The surface this nanobody covered lay near the end of a glycoside hydrolase family 65 C-terminal domain from Bacillota. It consisted of short stretches of strand and their adjoining loops, where valines and isoleucines sat among charged side chains. All structures and binding effects here were computed, and none was measured.

Target sequence: MYRVGLEDILGFRVEKDKLFINPCIPKDWEGYSIRYTYGNAIYNIEVKNPDKVNKGVRKIIADGVVVKEGHINLVGDGVEHFVAVEM

Starting nanobody: EVQLVESGGGLVQPGGSLRLSCAASGVTSSNNRMGWFRQAPGKGREFVATHLIGEVYTRTNYADSVKGRFTISRDNAGNSVYLQMNSLRAEDTAVYYCLFREYDGSPYGSGPQYWGQGTQVTVSS

Folding the sequences together gives this model.
């Protein structure tokens, strides 16, 4: 399977149970969305690019909580999660 | 340590209604998720509904099978969650488990999850 997709182009990387999001996109993109399945849980990830930059993360909000670390721990808890990323 | 006390289960005819309650004690964070999963005989535990209180927003989510029939809510203090179940069907028969998880940990997702002991809902004609 060819792995150029999400990790190399969109900066979406999963290592074991950790999700790292480091977007690198054309600056004229307004953003993008990913629906990622982890075990029986679903992570809806929405990246917004209001400042029209090529890369960088200003803020990550996971399920209404501001993420202070550079990653999110993924849990297979059967729940639908929402992650907002602002570039 | 968080403790959960569930109530409101019972026997009801198809088309009927029930209201489940779950009270949490020992809560130390205002940012948390409460909700309901259910387990029918011979099946795994499946998602029903959640109510999330976060720093930035609140959010409710429902399984497709219960949308429009079930409503999740919280009391004003946020330590209890309710599930109003209307238009009940035989396939809603299950043990309903209360779920609690705090989201104030760092990194996100590192905190513990708690379950209640369950309350039986039986929908039978």
């Amino acid at each position: 399977m060819y792995r150029v997709g999400l990790e190399d182009i969109l900066g979406f990387r999963v290592e074991k149970d950790k999700l790292f999001i480091n977007p690198c996109i054309p600056k004229d993109w307004e953003g993008y969305s990913i629906r990622y399945t982890y075990g029986n849980a679903i992570y809806n990830i929405e990246v917004k690019n209001p400042d029209k930059v090529n890369k960088g993360v200003r803020k990550i909000i996971a399920d209404g909580v501001v993420v202070k670390e550079g990653h999110i721990n993924l849990v297979g808890d059967g729940v639908e999660h929402f992650v907002a990323v602002e570039m | 340590e968080v403790q959960l006390v569930e109530s409101g289960g019972g026997l009801v005819q198809p088309g009927g209604s029930l209201r489940l309650s779950c009270a949490a004690s020992g809560v130390t964070s205002s940012n948390n998720r409460m909700g309901w999963f259910r387990q029918a005989p011979g099946k795994g535990r499946e998602f029903v509904a959640t109510h999330l209180i976060g720093e930035v927003y609140t959010r409710t989510n429902y399984a497709d099978s219960v949308k429009g029939r079930f409503t999740i809510s919280r009391d004003n203090a946020g330590n209890s969650v309710y599930l109003q179940m209307n238009s009940l069907r035989a396939e809603d028969t299950a043990v309903y488990y209360c779920l609690f998880r705090e989201y104030d940990g760092s990194p996100y997702g590192s905190g513990p999850q708690y379950w209640g002991q369950g309350t039986q809902v039986t929908v039978s004609s």

Numbering runs sequentially along each chain rather than by an antibody scheme. Every mutation was in the nanobody, and each candidate was built on and compared with the best design so far.

The first candidate, p.Leu52Thr, had much lower predicted affinity. In CDR2, Leu52 had rested against the target's Asp63, and with threonine no reliable binding mode emerged. A shorter, more polar side chain may have covered that spot poorly.

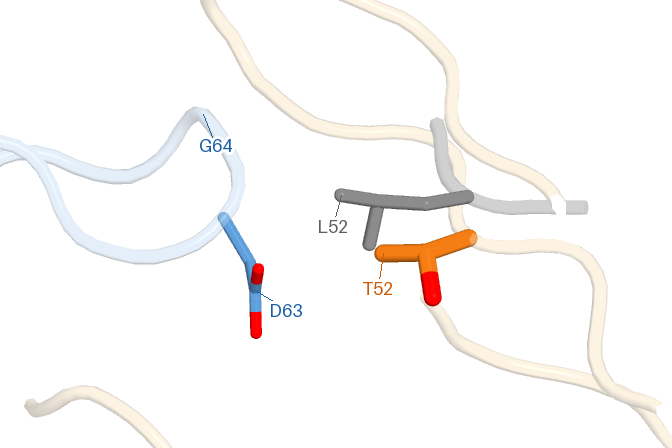
The p.Leu52Thr site beside target Asp63 and Gly64, with the old side chain gray, the new one orange and target residues blue. Each close-up shows one of several predicted models, with close polar atoms joined by dashes; the text follows the consensus of the predictions, so the two can differ.

In CDR3, p.Arg101Pro was predicted to destabilize the complex greatly. Arg101 had lain against target Val75, whereas the variant could not be placed with confidence. Proline lacks arginine's reach and charge, and may also have distorted the loop.

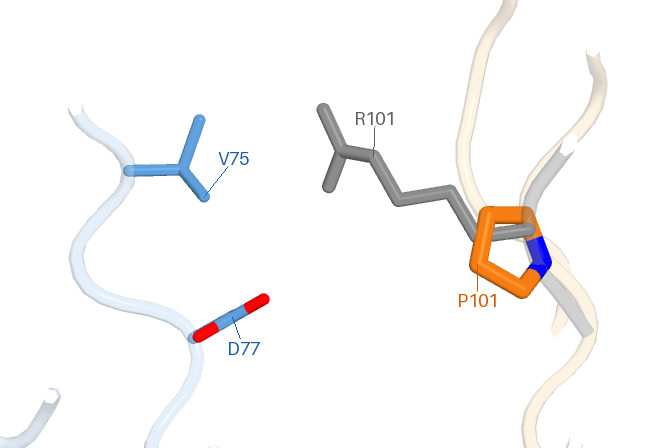
The p.Arg101Pro variant laid onto the earlier pose, near target Val75 and Asp77.

With p.Arg33Leu, predicted affinity decreased sharply. This CDR1 arginine had formed a salt bridge with target Asp63 and touched Val79. Leucine cannot pair with a carboxylate, a likely reason why no convincing complex was found.

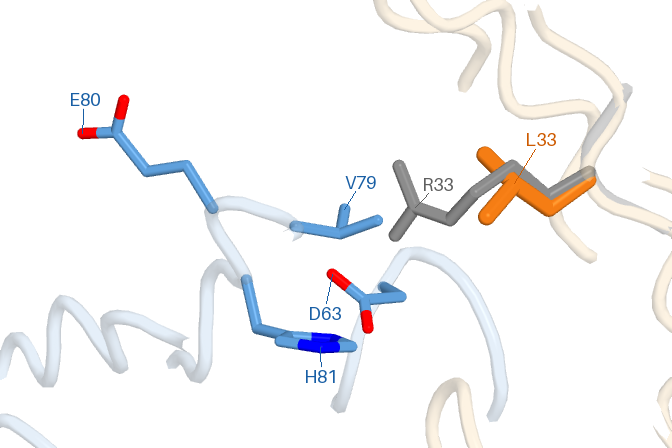
The p.Arg33Leu variant laid onto the earlier pose, near target Asp63 and Val79.

The p.Val56Tyr candidate was predicted to bind far more weakly. CDR2's Val56 had nestled against target Ile61 and Gly64, sharing a backbone hydrogen bond with the latter. The variant's placement was uncertain, perhaps because a ring was too bulky where the backbones came so close.

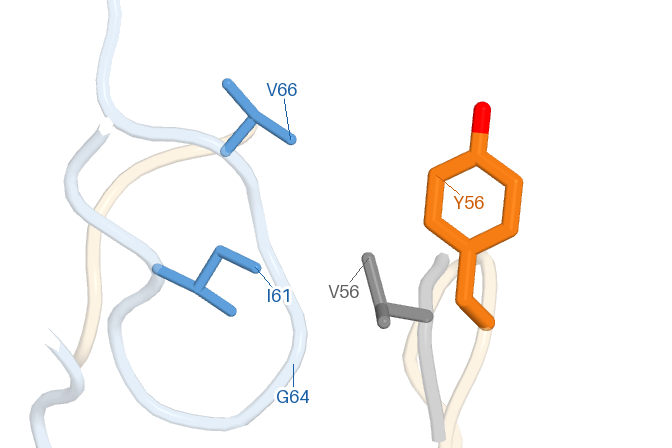
The p.Val56Tyr variant laid onto the earlier pose, near target Ile61, Gly64 and Val66.

For p.Pro107Lys + p.Gly109Leu in CDR3, predicted affinity was higher, and both mutations were carried forward. Pro107 had leaned on target Glu69 and His71, while lysine only brushed Glu69. Leu109 settled against Val75, which glycine had merely grazed. Elsewhere, the binder's Arg101 gained a salt bridge with Asp77 and its Tyr103 met Val65, although Ser106 lost its hydrogen bond to Glu69. This candidate alone could not show which mutation helped.

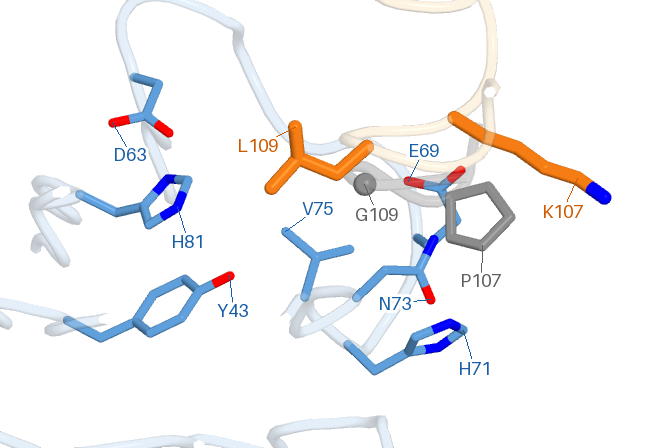
The p.Pro107Lys + p.Gly109Leu sites, with target Glu69, His71, Asn73 and Val75.

Next, p.Arg101Met lowered predicted affinity steeply. The arginine had been touching target Val75 and pairing with Asp77, and methionine gave no dependable pose. Since a flexible replacement fared badly just as proline had, the charged end of arginine probably mattered.

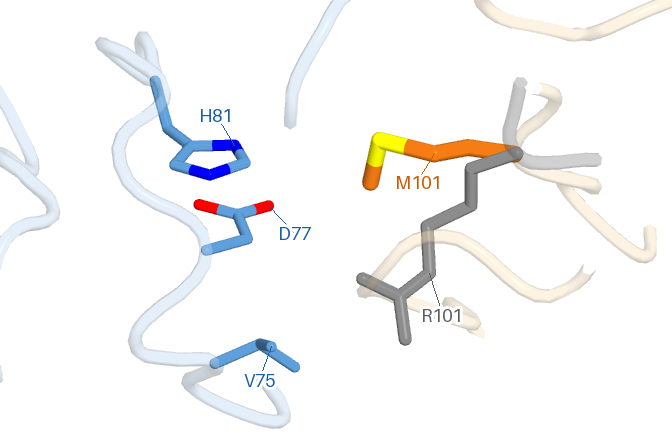
The p.Arg101Met variant laid onto the earlier pose, near target Val75, Asp77 and His81.

The reversion p.Leu109Gly was predicted to stabilize the complex and was kept. Leucine's contact with target Val75 dwindled and the Arg101 salt bridge disappeared, so that bridge could not fully explain the need for arginine. In exchange, the binder's Asn31 and Tyr108 reached Val65, and Tyr108 regained a backbone-to-backbone hydrogen bond with Asn73. Glycine may have let the loop seat better. Only p.Pro107Lys now differed from the start, which assigned it the earlier gain, possibly through charge attraction to Glu69.

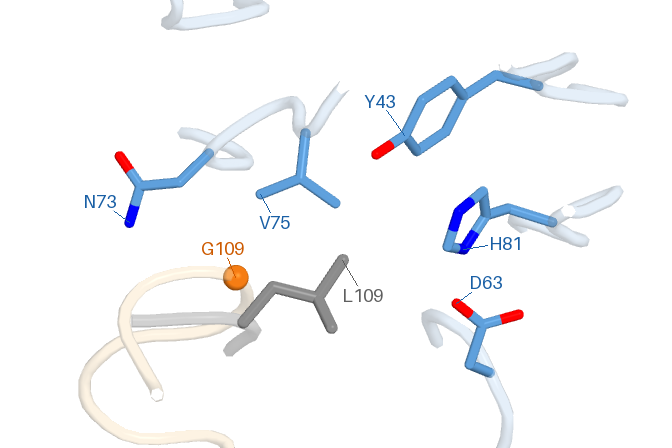
The p.Leu109Gly site, with target Asp63, Asn73, Val75 and His81.

Combining p.Gly109Leu + p.Ser110Asn caused a large decrease in predicted affinity. Leu109 found no lasting contact this time, and Asn110 only skimmed target Asn73 and Val75, where serine had hydrogen-bonded to Asn73. The backbone bond from binder Gly105 to target Lys68 also vanished. Leucine alone had been less costly, suggesting that asparagine added to the damage.

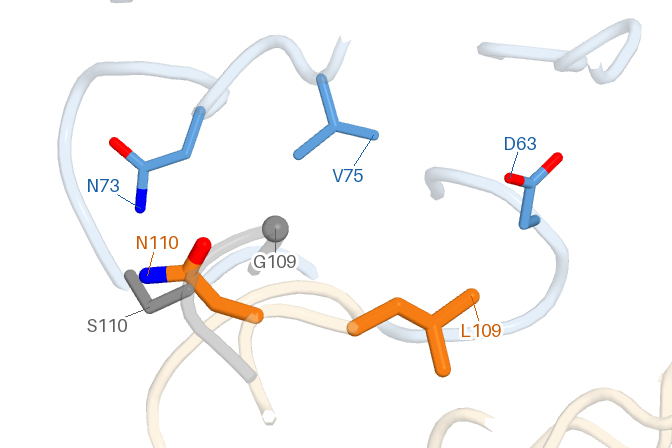
The p.Gly109Leu + p.Ser110Asn sites, with target Asp63, Asn73 and Val75.

Predicted affinity was lower with p.Tyr108Trp. In CDR3, Tyr108 had fitted among target Ala62, Asp63, Val65, Val67 and Ile72, hydrogen-bonding to Asp63 and His81 and, through its backbone, to Asn73. Tryptophan retained only packing against Asp63 and Val65. Its larger ring, lacking the hydroxyl, apparently matched the site less well.

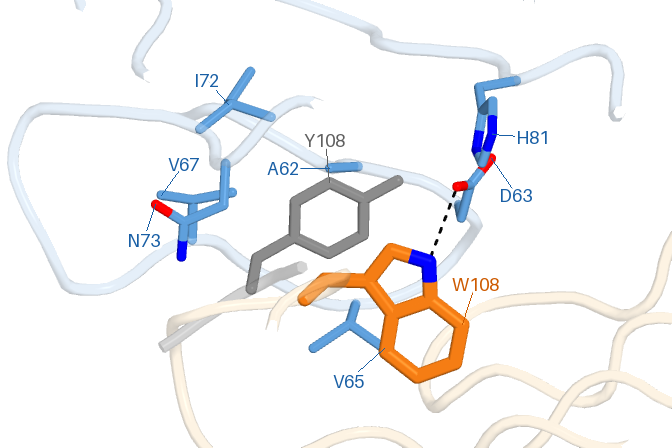
The p.Tyr108Trp site, with target Ala62, Asp63, Val65, Val67, Ile72, Asn73 and His81.

The CDR2 pair p.Val56Ala + p.Tyr57Phe was predicted to destabilize the complex severely. Val56 had covered target Ile61 and Gly64, while Tyr57 had lain against Asp63 and Gly64 and hydrogen-bonded to the Gly64 backbone. No trustworthy pose remained. Less nonpolar bulk, the missing hydroxyl or both could have been responsible.

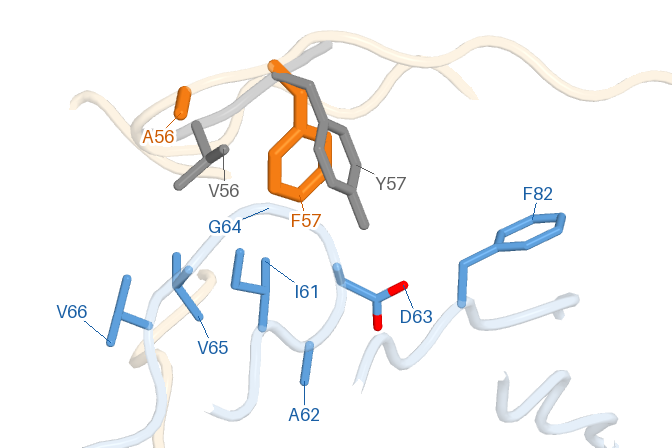
The p.Val56Ala + p.Tyr57Phe variant laid onto the earlier pose, near target Ile61, Asp63 and Gly64.

The p.Leu52Ile candidate was predicted to bind much more weakly. Isoleucine still touched target Asp63, and the binder's Arg33 gained a salt bridge with Asp77, but its Asn31 and Tyr108 left Val65. These shifts hardly explained so large a drop. Threonine and isoleucine both branch next to the backbone, a shape this position may not tolerate.

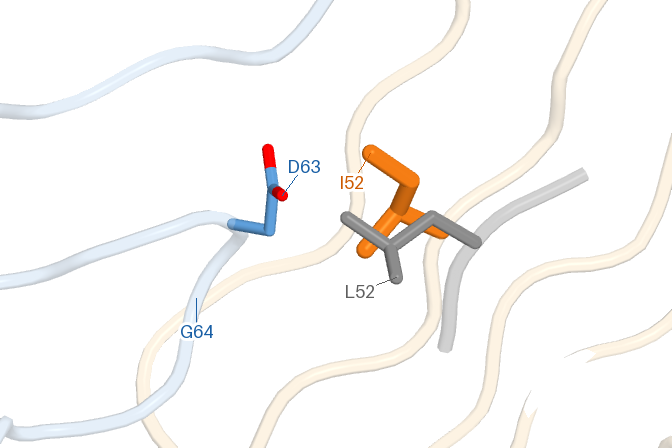
The p.Leu52Ile site beside target Asp63 and Gly64.

With p.Ser106Glu in CDR3, predicted affinity was essentially unchanged, and the mutation was not kept. Serine had made only glancing contact with target Lys68 and Glu69, whereas glutamate formed a salt bridge with Lys68. Meanwhile, binder Tyr108 lost its Val65 contact and its hydrogen bond to His81, which may have cancelled any benefit.

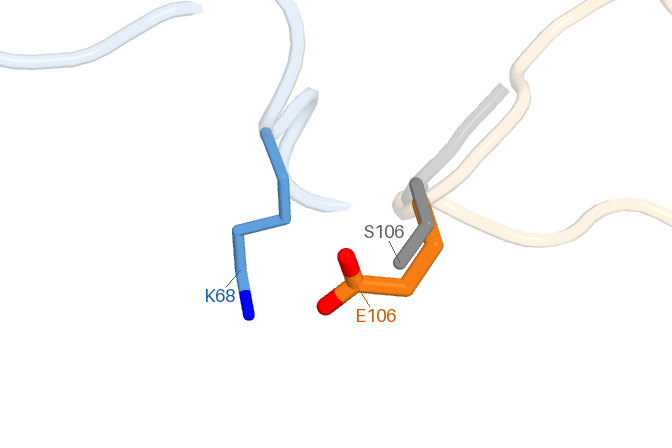
The p.Ser106Glu site beside target Lys68.

In CDR1, p.Asn31Arg decreased predicted affinity. Asn31 had rested on target Val65, but arginine held no steady contact, and binder Arg101 slipped off Val75. A long, charged side chain was probably a poor partner for this nonpolar spot.

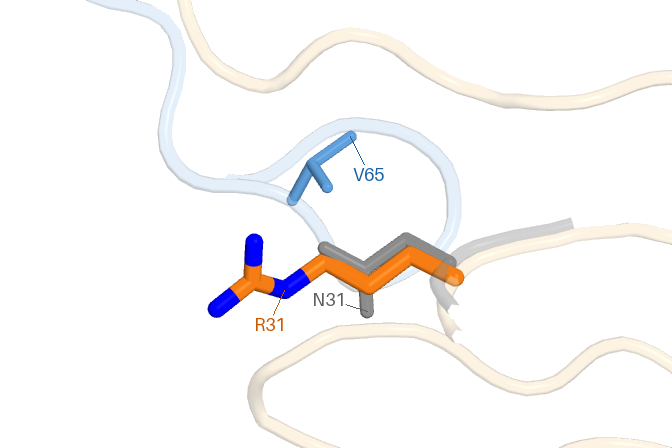
The p.Asn31Arg site beside target Val65.

Predicted affinity was far lower for p.Gly54Glu + p.Tyr108Asn, which yielded no credible complex. CDR2's Gly54 had sat at the edge of target Asp63 and Gly64, so glutamate may have brought like charges together. Asparagine also could not supply Tyr108's broad packing. Their separate effects were unresolved.

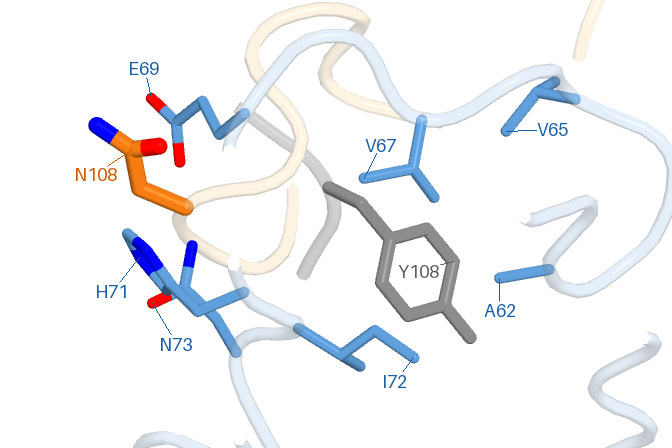
The p.Tyr108Asn site with the variant laid onto the earlier pose, near target Ala62, Val65, Val67, Ile72 and Asn73.

The pair p.Tyr57His + p.Tyr108Lys was predicted to weaken binding greatly. Both tyrosines had contacted target Asp63, and without them the binder had no well-defined position. Histidine may have fallen short of the Gly64 backbone, and lysine may have been ill suited to Val67 and Ile72, but neither was tested alone.

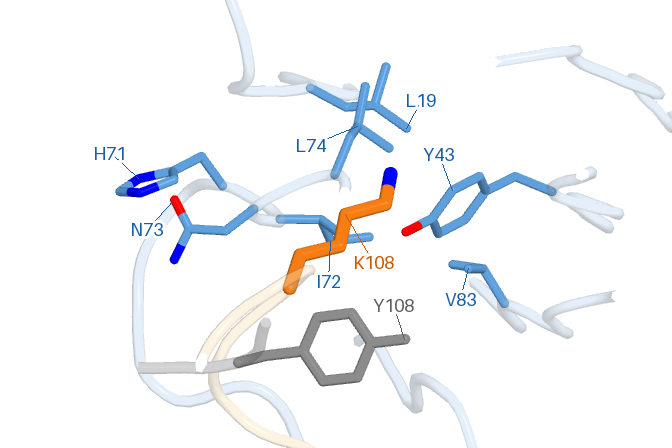
The p.Tyr108Lys site with the variant laid onto the earlier pose, near target His71, Ile72 and Asn73.

With p.Tyr103Ile in CDR3, predicted affinity increased, and the mutation was kept. Isoleucine lay against target Val65 as tyrosine had, and the binder's framework residue Asn61 gained contact with Phe82. Binder Tyr108 gave up its Val65 contact and its backbone-to-backbone bond with Asn73. A compact aliphatic side chain may have suited the valine better, though the contacts did not clearly explain the gain.

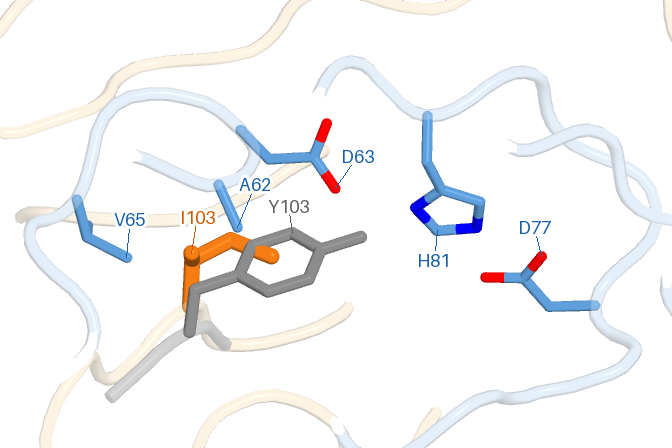
The p.Tyr103Ile site, with target Ala62, Asp63 and Val65.

The best design overall carried p.Tyr103Ile + p.Pro107Lys. Its predicted affinity was much higher than that of the starting nanobody, and its interface was modelled with moderate confidence.

Final nanobody: EVQLVESGGGLVQPGGSLRLSCAASGVTSSNNRMGWFRQAPGKGREFVATHLIGEVYTRTNYADSVKGRFTISRDNAGNSVYLQMNSLRAEDTAVYYCLFREIDGSKYGSGPQYWGQGTQVTVSS

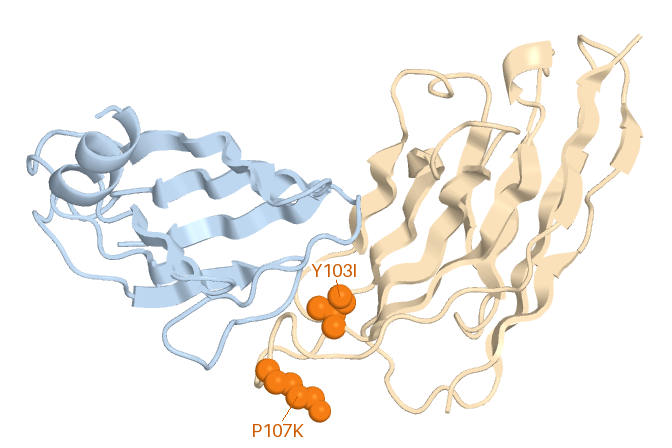
The final complex, with the target pale blue, the binder pale orange and the side chains changed from the start as orange spheres.

The predictions favored a binder that surrounded the target's Asp63–Gly64 turn, with Arg33 supplying a positive charge, Leu52 and Val56 a close nonpolar fit, and Tyr57 and Tyr108 rings that could also hydrogen-bond. Binder Glu55 and Val56 paired with the Gly64 backbone, while framework Phe37 and Phe47 covered target Val79. In CDR3, the models preferred isoleucine at 103 against Val65, lysine at 107, glycine at 109 and a small hydrogen-bonding serine at 110. They also favored keeping Arg101, although it had no steady contact in the final complex.

The changes they disfavored were branching next to the backbone at 52, a bulky ring at 56 or a larger one at 108, arginine at 31, and loss of the positive charge at 33 or 101. An added salt bridge was not enough by itself to raise predicted affinity.